The target was an immunity protein 30 domain-containing protein from Enterobacterales, possibly a single domain of it. Its site was a mostly helical surface where acidic side chains lay among hydrophobic ones, and the binder was a nanobody. All structures and outcomes here were computed rather than measured, with each verdict resting on the score of a predicted interface.

The target sequence: MDIRHQYNEALNKLEEHVNDGLRDLINIYCVAIDSFENDIVDSIALYVIDMGNKDTCRYLEEILSVKEDPYLVKEFNEWIKEIKKKN

The starting nanobody: EVQLVESGGGLVQPGGSLRLSCAASGFTFIFYIMSWVRQAPGKGLEWVATISPRGSRTYYVDSVKGRFTISRDNAKKSLYLQMNSLRAEDTAVYYCARLYGGSRYGSGEINIEHRGQGTLVTVSS

The predicted pose of the binder on its target:
């Protein structure tokens, strides 16, 4: 599947509904990190940290409740910390 | 459709300063990560700096840290690069760019989604 297309669609959604766009980006991150798509991984982390809010943190926590991948656990906890620090 | 127009380049002596500007149109600027990349004569593209959509995070290649400052004005749809303490090795064409991924803060391949025509910076004694 064309992950660039999915990424661009998520960015378009950011313009309309920030929370939905960020949730889509987070979902793409989970797939991209498993496939080692570093280009998209870096950009998603930056969008989430920069634009994230309480909804974003809640969504990350929901994912952490069912995923135990050590890399995701480390990254999502750091994102939550950074989002809370800005807000 | 997407347009990025760079300006502010020129000839400057080592130690001098320049401020580059980029006017953006054709997309909703405030929702995009923006970058500066450069290409020295006869060389490939080098990532220089990246700024997050709201400006809360900035990242620089090591060779320009402390000398260059990336900024944006989302109301004016403009991106800036303040370049201080310029060195001969900073001589390059500078491009305002939207990059397709690859910004583990400067660690990946440069895949340009959109860029402008560039503005030439020449640092010469």
């Amino acid at each position: 599947m064309d992950i660039r297309h999915q990424y661009n669609e998520a960015l378009n959604k950011l313009e309309e509904h920030v929370n939905d766009g960020l949730r889509d980006l987070i979902n793409i991150y989970c797939v991209a990190i498993d496939s080692f798509e570093n280009d998209i991984v870096d950009s998603i982390a930056l969008y989430v940290i920069d634009m994230g809010n309480k909804d974003t943190c809640r969504y990350l926590e929901e994912i952490l409740s069912v995923k135990e991948d050590p890399y995701l656990v480390k990254e999502f906890n750091e994102w939550i910390k950074e989002i809370k620090k800005k807000n | 459709e997407v347009q990025l127009v760079e300006s502010g380049g020129g000839l400057v002596q080592p130690g001098g300063s320049l401020r580059l500007s980029c006017a953006a149109s054709g997309f909703t600027f405030i929702f995009y990560i923006m970058s500066w990349v450069r290409q020295a004569p006869g060389k490939g593209l080098e990532w220089v700096a990246t700024i997050s959509p709201r400006g809360s995070r900035t990242y620089y290649v090591d060779s320009v840290k402390g000398r260059f400052t990336i900024s944006r004005d989302n109301a004016k749809k403009s991106l800036y690069l303040q370049m201080n303490s310029l060195r001969a090795e900073d001589t390059a064409v500078y491009y305002c760019a939207r990059l397709y991924g690859g910004s583990r803060y400067g660690s990946g391949e440069i895949n340009i989604e959109h860029r402008g025509q560039g503005t030439l910076v020449t640092v010469s004694s």

Residues were numbered sequentially along each chain, not by an antibody scheme. At the start, the nanobody's CDR1 loop lay against target Leu14, Glu15 and Tyr47, CDR2 gathered around target Leu46 and Asp50, and CDR3 reached target Arg4, Asp39 and Asp42. Each candidate changed the nanobody and was compared with the working design, the best up to that point.

## Candidate 1

Tyr105Arg, in CDR3, scored about level with the start and was not kept. The tyrosine had only grazed target Asp42, whereas arginine rested against it in a salt bridge, and binder Ser103 gained a hydrogen bond to target Ser43. Those attractive contacts brought no clear advantage.

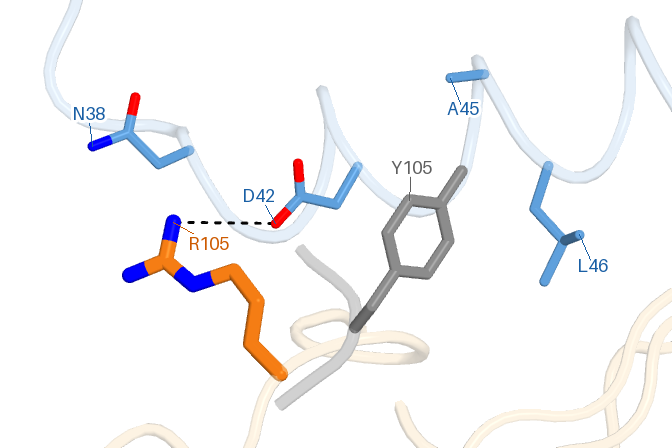
Tyr105Arg near target Asp42 and Leu46, with the old side chain gray, the new one orange and target residues blue. The close-ups each come from a single predicted structure, whose polar contacts are dashed; the description keeps to bonds found in a majority of the models.

## Candidate 2

Arg54Lys + Arg57Leu, in CDR2, was far superior by the score and became the working design. Lys54 kept the backbone hydrogen bond to target Asp50 but lost touch with target Met51. Position 57 traded contact with target Leu46 and a salt bridge to target Glu82 for packing against target Ile49. Meanwhile, target Leu46 lost binder Ser52 and gained binder Arg104. Leucine plausibly suited this hydrophobic patch, though the pair alone could not assign credit.

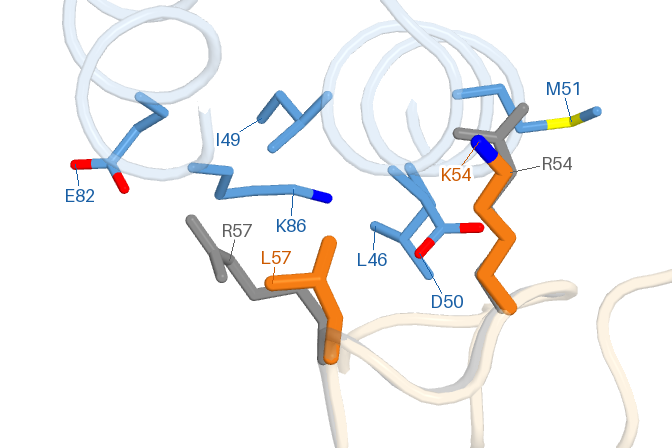
Arg54Lys + Arg57Leu near target Leu46, Ile49, Asp50 and Glu82.

## Candidate 3

Lys54Arg left the score essentially unchanged, so lysine stayed. Both residues lay against target Asp50 and bonded to it through the backbone, which pointed to Leu57 as the source of the preceding gain.

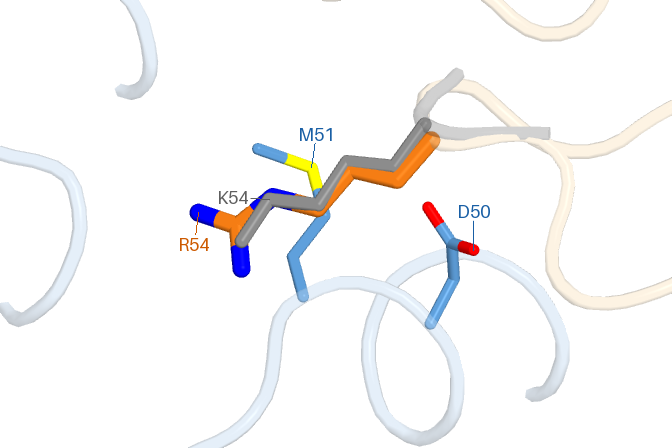
Lys54Arg beside target Asp50 and Met51.

## Candidate 4

With Pro53Tyr, the score was far inferior. This CDR2 proline had nestled against target Tyr47, Asp50 and Met51. Tyrosine may have fitted that space poorly, but the variant could not be placed reliably, leaving its contacts unknown.

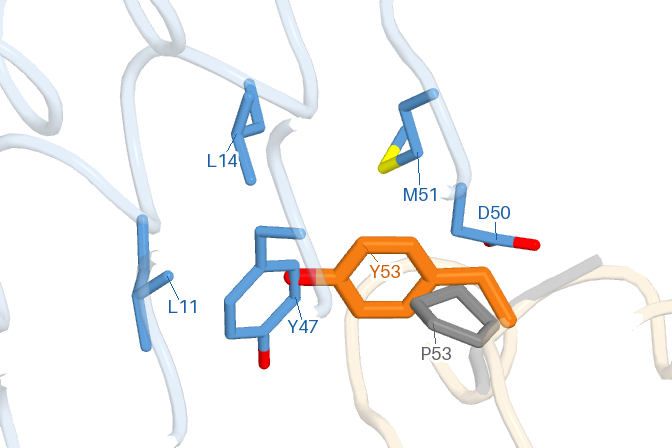
Pro53Tyr, laid onto the earlier design's pose, near target Tyr47, Asp50 and Met51.

## Candidate 5

Ile30Lys, in CDR1, proved superior by the score and was carried forward. Neither residue touched the target consistently, so contacts did not explain the gain. An extra positive charge may have complemented the acidic target from a distance.

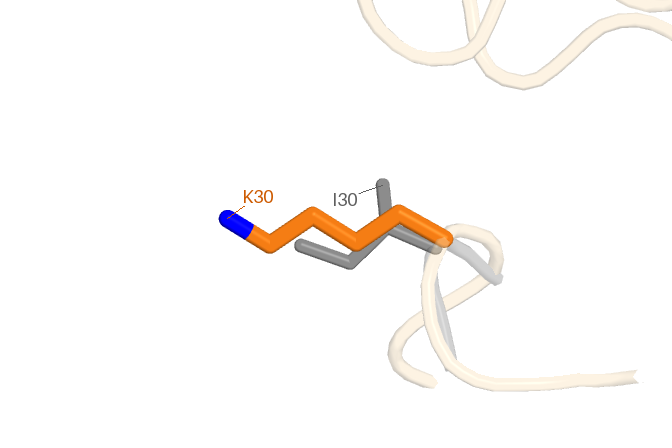
Ile30Lys, with no target residue near enough to draw.

## Candidate 6

Pro53Gly came out far inferior by the score. Glycine made a backbone hydrogen bond to target Asp50, but proline's packing vanished, as did the backbone bond from binder Ser56 to that aspartate. With both a larger and a smaller replacement faring badly, proline's shape and rigidity seemed to matter.

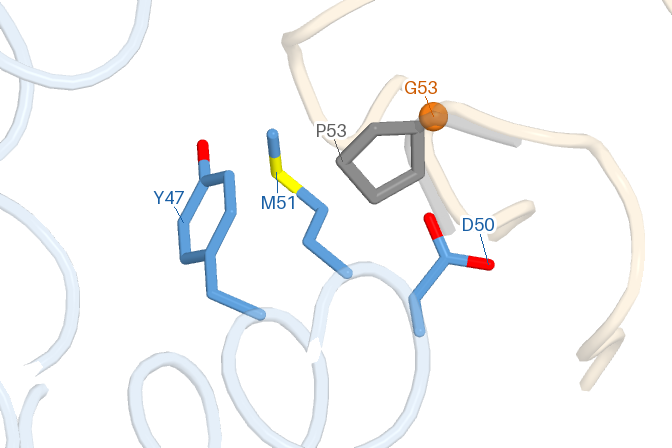
Pro53Gly beside target Tyr47, Asp50 and Met51.

## Candidate 7

By the score, Leu57Arg was inferior. Arginine retained the contacts leucine now made with target Leu46 and Ile49 and restored the salt bridge to target Glu82, while binder Ser56 lost a hydrogen bond to target Lys86. The bridge perhaps failed to repay the cost of putting a charge beside hydrophobic side chains.

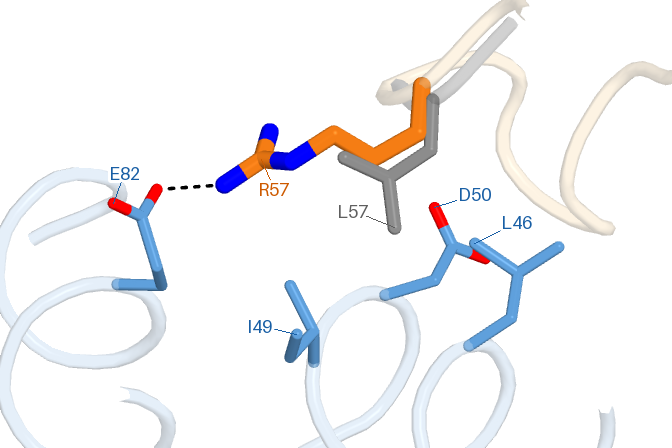
Leu57Arg near target Leu46, Ile49 and Glu82.

## Candidate 8

Ile33Ser, in CDR1, gave a far inferior score. Isoleucine had pressed against target Ser43, Leu46 and Tyr47, with a backbone hydrogen bond to the last. No dependable pose emerged with serine, which was probably too small and polar to cover this central patch.

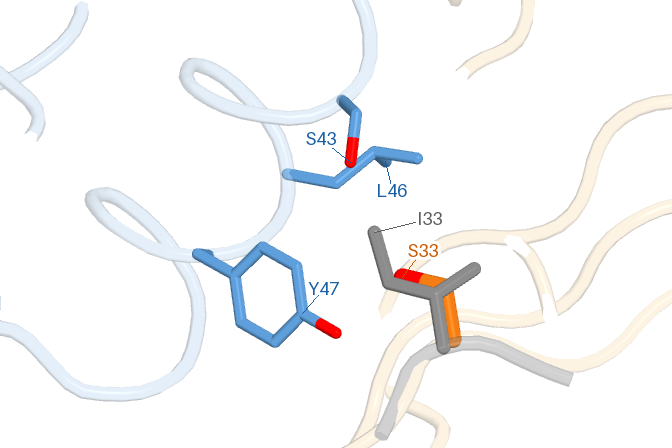
Ile33Ser beside target Ser43, Leu46 and Tyr47.

## Candidate 9

The CDR2 pair Ser52Asn + Ser56Asn was far inferior by the score. Both serines had hydrogen-bonded to target Asp50, and Ser56 also to target Lys86. The longer asparagines may have disrupted that close arrangement, but the variant's placement was uncertain and neither change was tested alone.

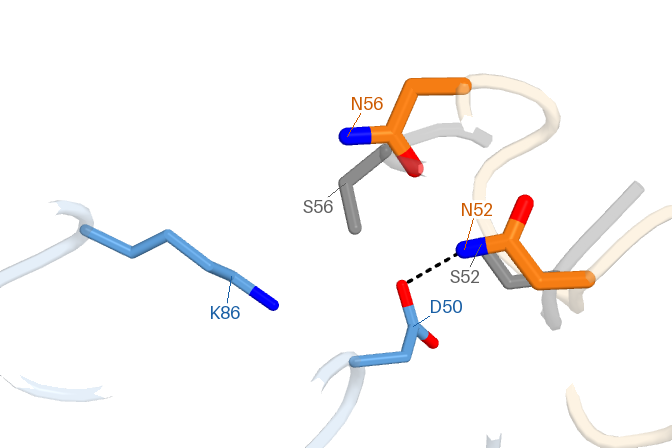
Ser52Asn + Ser56Asn near target Asp50 and Lys86.

## Candidate 10

Arg104Asp, in CDR3, scored as inferior. Arginine had lain against target Asp42 and Leu46, forming a salt bridge with the former. The new aspartate hardly reached that residue, consistent with a shorter side chain and repulsion between like charges. Binder Ser56 also lost its bond to target Lys86, and binder Tyr100 its contact with target Tyr7.

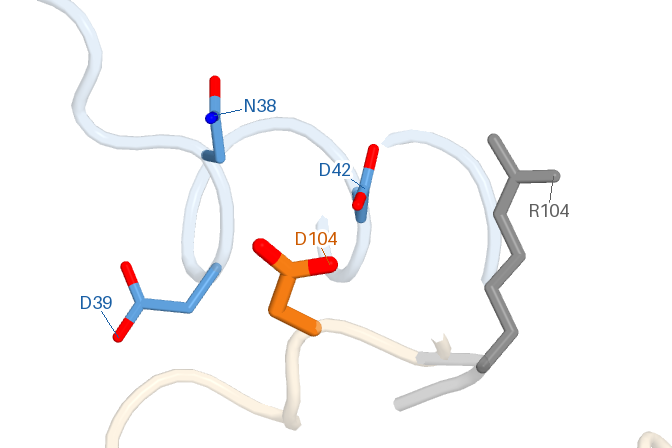
Arg104Asp near target Asp39 and Asp42, with the old binder laid onto the new pose.

## Candidate 11

Phe31Ile, in CDR1, was superior by the score and entered the working design. Isoleucine kept the packing against target Leu14 and Glu15, gave up target Met51, and made a backbone hydrogen bond to target Tyr47. Elsewhere, binder Tyr32 met target Leu11, and binder Glu113 formed a salt bridge with target Arg4. A smaller hydrophobic residue may have let the loops settle more closely.

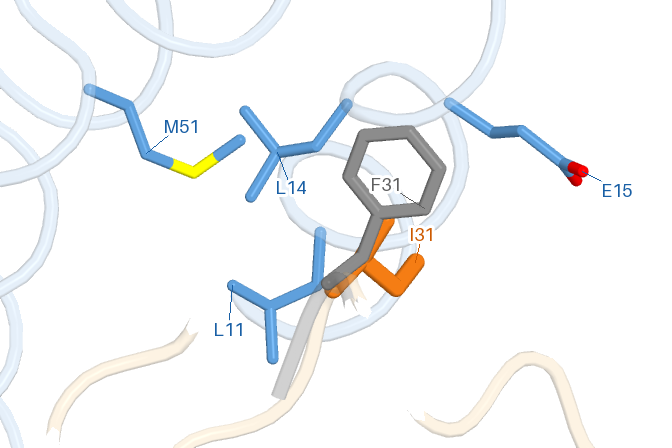
Phe31Ile among target Leu11, Leu14, Glu15 and Met51.

## Candidate 12

For Tyr100Ile, in CDR3, the score was inferior. Tyrosine had spanned target Arg4, Tyr7 and Ile40, while isoleucine merely brushed target Arg4 and Asp39. The newly gained contacts of binder Tyr32 and Glu113 disappeared too. Hydrophobicity alone apparently could not replace the ring's reach and flat face.

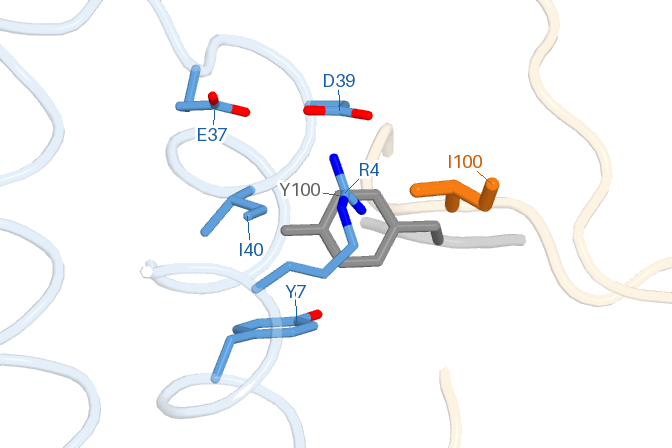
Tyr100Ile near target Arg4, Tyr7 and Ile40.

## Candidate 13

Gly101Ala, next along CDR3, was inferior by the score. Alanine packed against target Asp39 and Ile40, which glycine had only skimmed. However, binder Tyr32, Tyr100 and Glu113 lost target Leu11, Tyr7 and Arg4, respectively. Even one methyl group may have nudged the interface out of position.

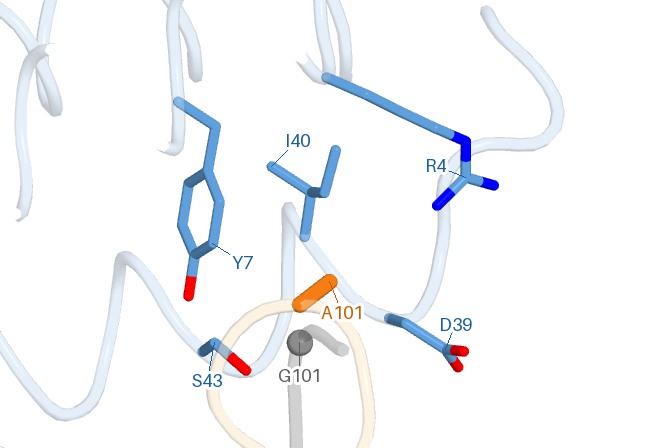
Gly101Ala near target Asp39, Ile40 and Ser43.

## Candidate 14

Together, Tyr59Phe + Tyr100Val produced an inferior score. In CDR2, phenylalanine preserved the contact with target Leu46. Valine lost the ring's packing and scarcely reached target Arg4 and Asp39, and the salt bridge from binder Glu113 broke. The resemblance to Tyr100Ile made position 100 the likelier cause, though neither change was isolated.

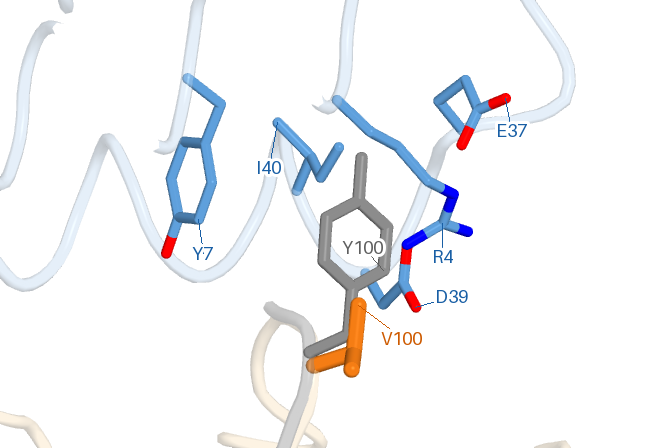
Tyr100Val near target Arg4, Tyr7 and Ile40.

## Candidate 15

Tyr100Arg ranked as inferior by the score. Arginine still touched target Arg4 and added a backbone hydrogen bond there, but brought two positive charges together. Packing against target Tyr7 and Ile40 was lost, along with binder Tyr32's contact with target Leu11. Repulsion probably compounded the loss of the ring.

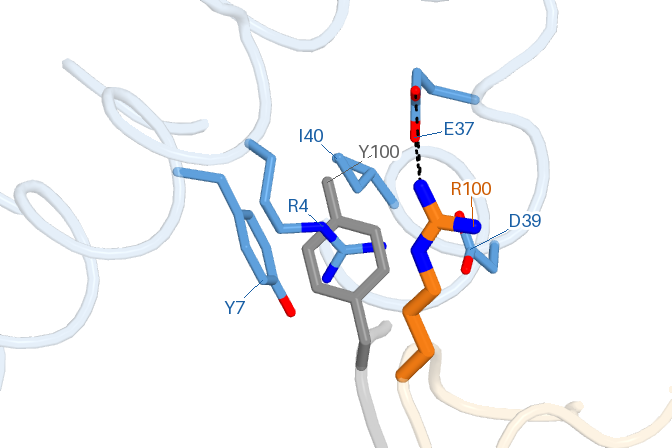
Tyr100Arg beside target Arg4, Tyr7 and Ile40.

## Candidate 16

The score for Gly102His + Arg104Tyr, both in CDR3, was inferior. Where glycine had made only glancing contact, histidine formed a backbone-to-backbone hydrogen bond with target Asp39. Tyrosine touched target Asp42 and Leu46, whereas arginine by now packed only against the latter. Those gains may have been outweighed as binder Tyr100 lost target Ile40 and binder Glu113 lost its salt bridge, but the two changes could not be separated.

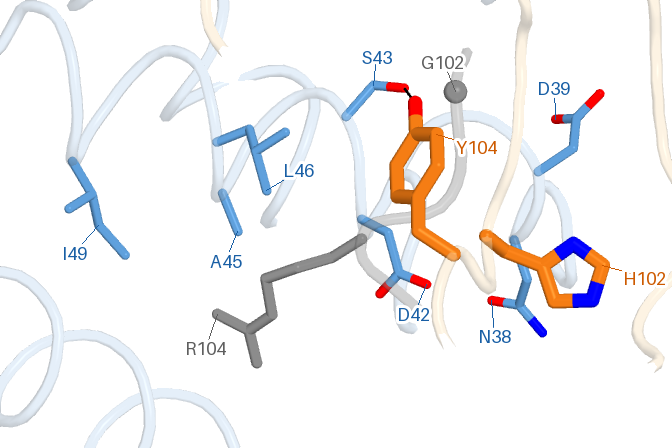
Gly102His + Arg104Tyr near target Asp39, Asp42 and Leu46.

## Candidate 17

Arg104Tyr + Glu113Met was far inferior by the score. Neither new CDR3 residue held a steady contact, so their predecessors' packing against target Leu46 and salt bridge to target Arg4 were gone. Binder Tyr32, Ile33 and Tyr100 each lost an interaction as well, suggesting a wider disturbance that could not be pinned on either change.

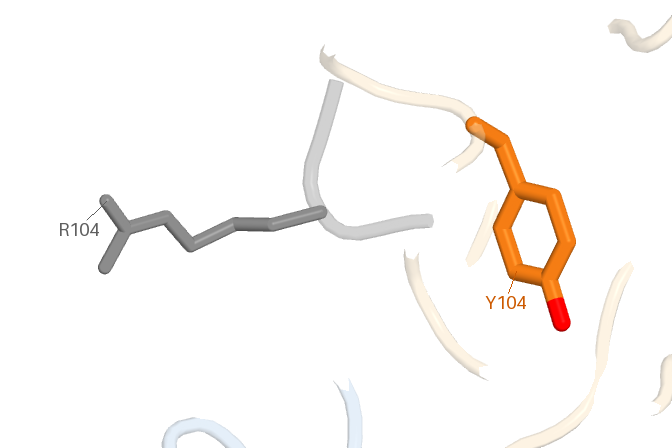
Arg104Tyr, with the old binder laid onto the new pose and no target residue near enough to draw.

## Candidate 18

Ile31Lys, in CDR1, returned a far inferior score. Lysine stayed against target Glu15, without a salt bridge, but lost target Leu14 and the backbone bond to target Tyr47. The contacts of binder Tyr32 and Glu113 went too. Although lysine had helped next door, this position seemed to need a hydrophobic side chain.

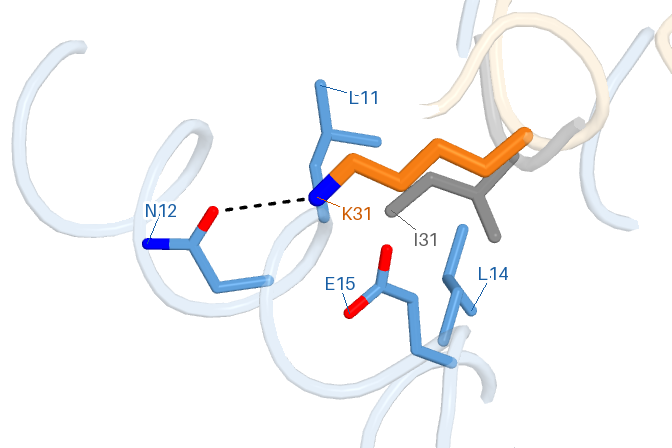
Ile31Lys near target Leu11, Leu14 and Glu15.

## The design and its interface

The overall best was candidate 11, carrying Ile30Lys + Phe31Ile + Arg54Lys + Arg57Leu. It was far superior to the start by the score, and its interface was predicted with confidence.

Its sequence: EVQLVESGGGLVQPGGSLRLSCAASGFTFKIYIMSWVRQAPGKGLEWVATISPKGSLTYYVDSVKGRFTISRDNAKKSLYLQMNSLRAEDTAVYYCARLYGGSRYGSGEINIEHRGQGTLVTVSS

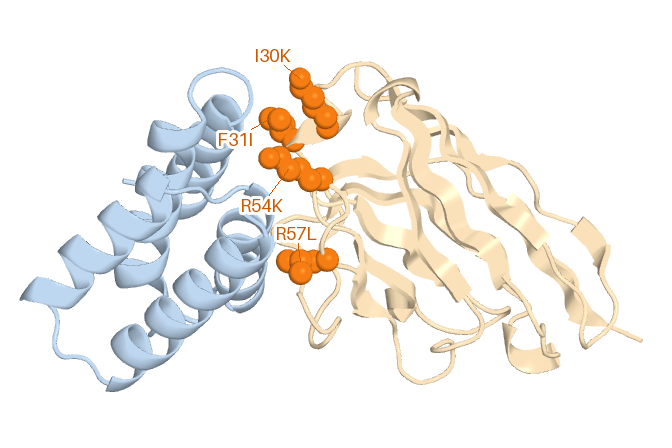
The whole final complex, with the target pale blue, the binder pale orange and side chains that differ from the start as orange spheres.

What did this target want? The predictions favored aliphatic side chains on its hydrophobic patches: binder Ile31 against target Leu14, Ile33 against target Leu46 and Tyr47, and Leu57 against target Leu46 and Ile49. Around target Asp50, they favored binder Pro53 and the small hydrogen-bonding pair Ser52 and Ser56, with either lysine or arginine at 54. Away from direct contact, they preferred lysine to isoleucine at binder position 30.

In CDR3, they favored aromatic Tyr100, tiny Gly101 and arginine over aspartate at 104, and, less certainly, Glu113 opposite target Arg4. The changes to avoid were charged or polar replacements at the hydrophobic positions, loss of the proline or the Tyr100 ring, and like charges facing target Arg4 or Asp42. Above all, the predictions favored preserving the fit of all three loops over adding one more local contact.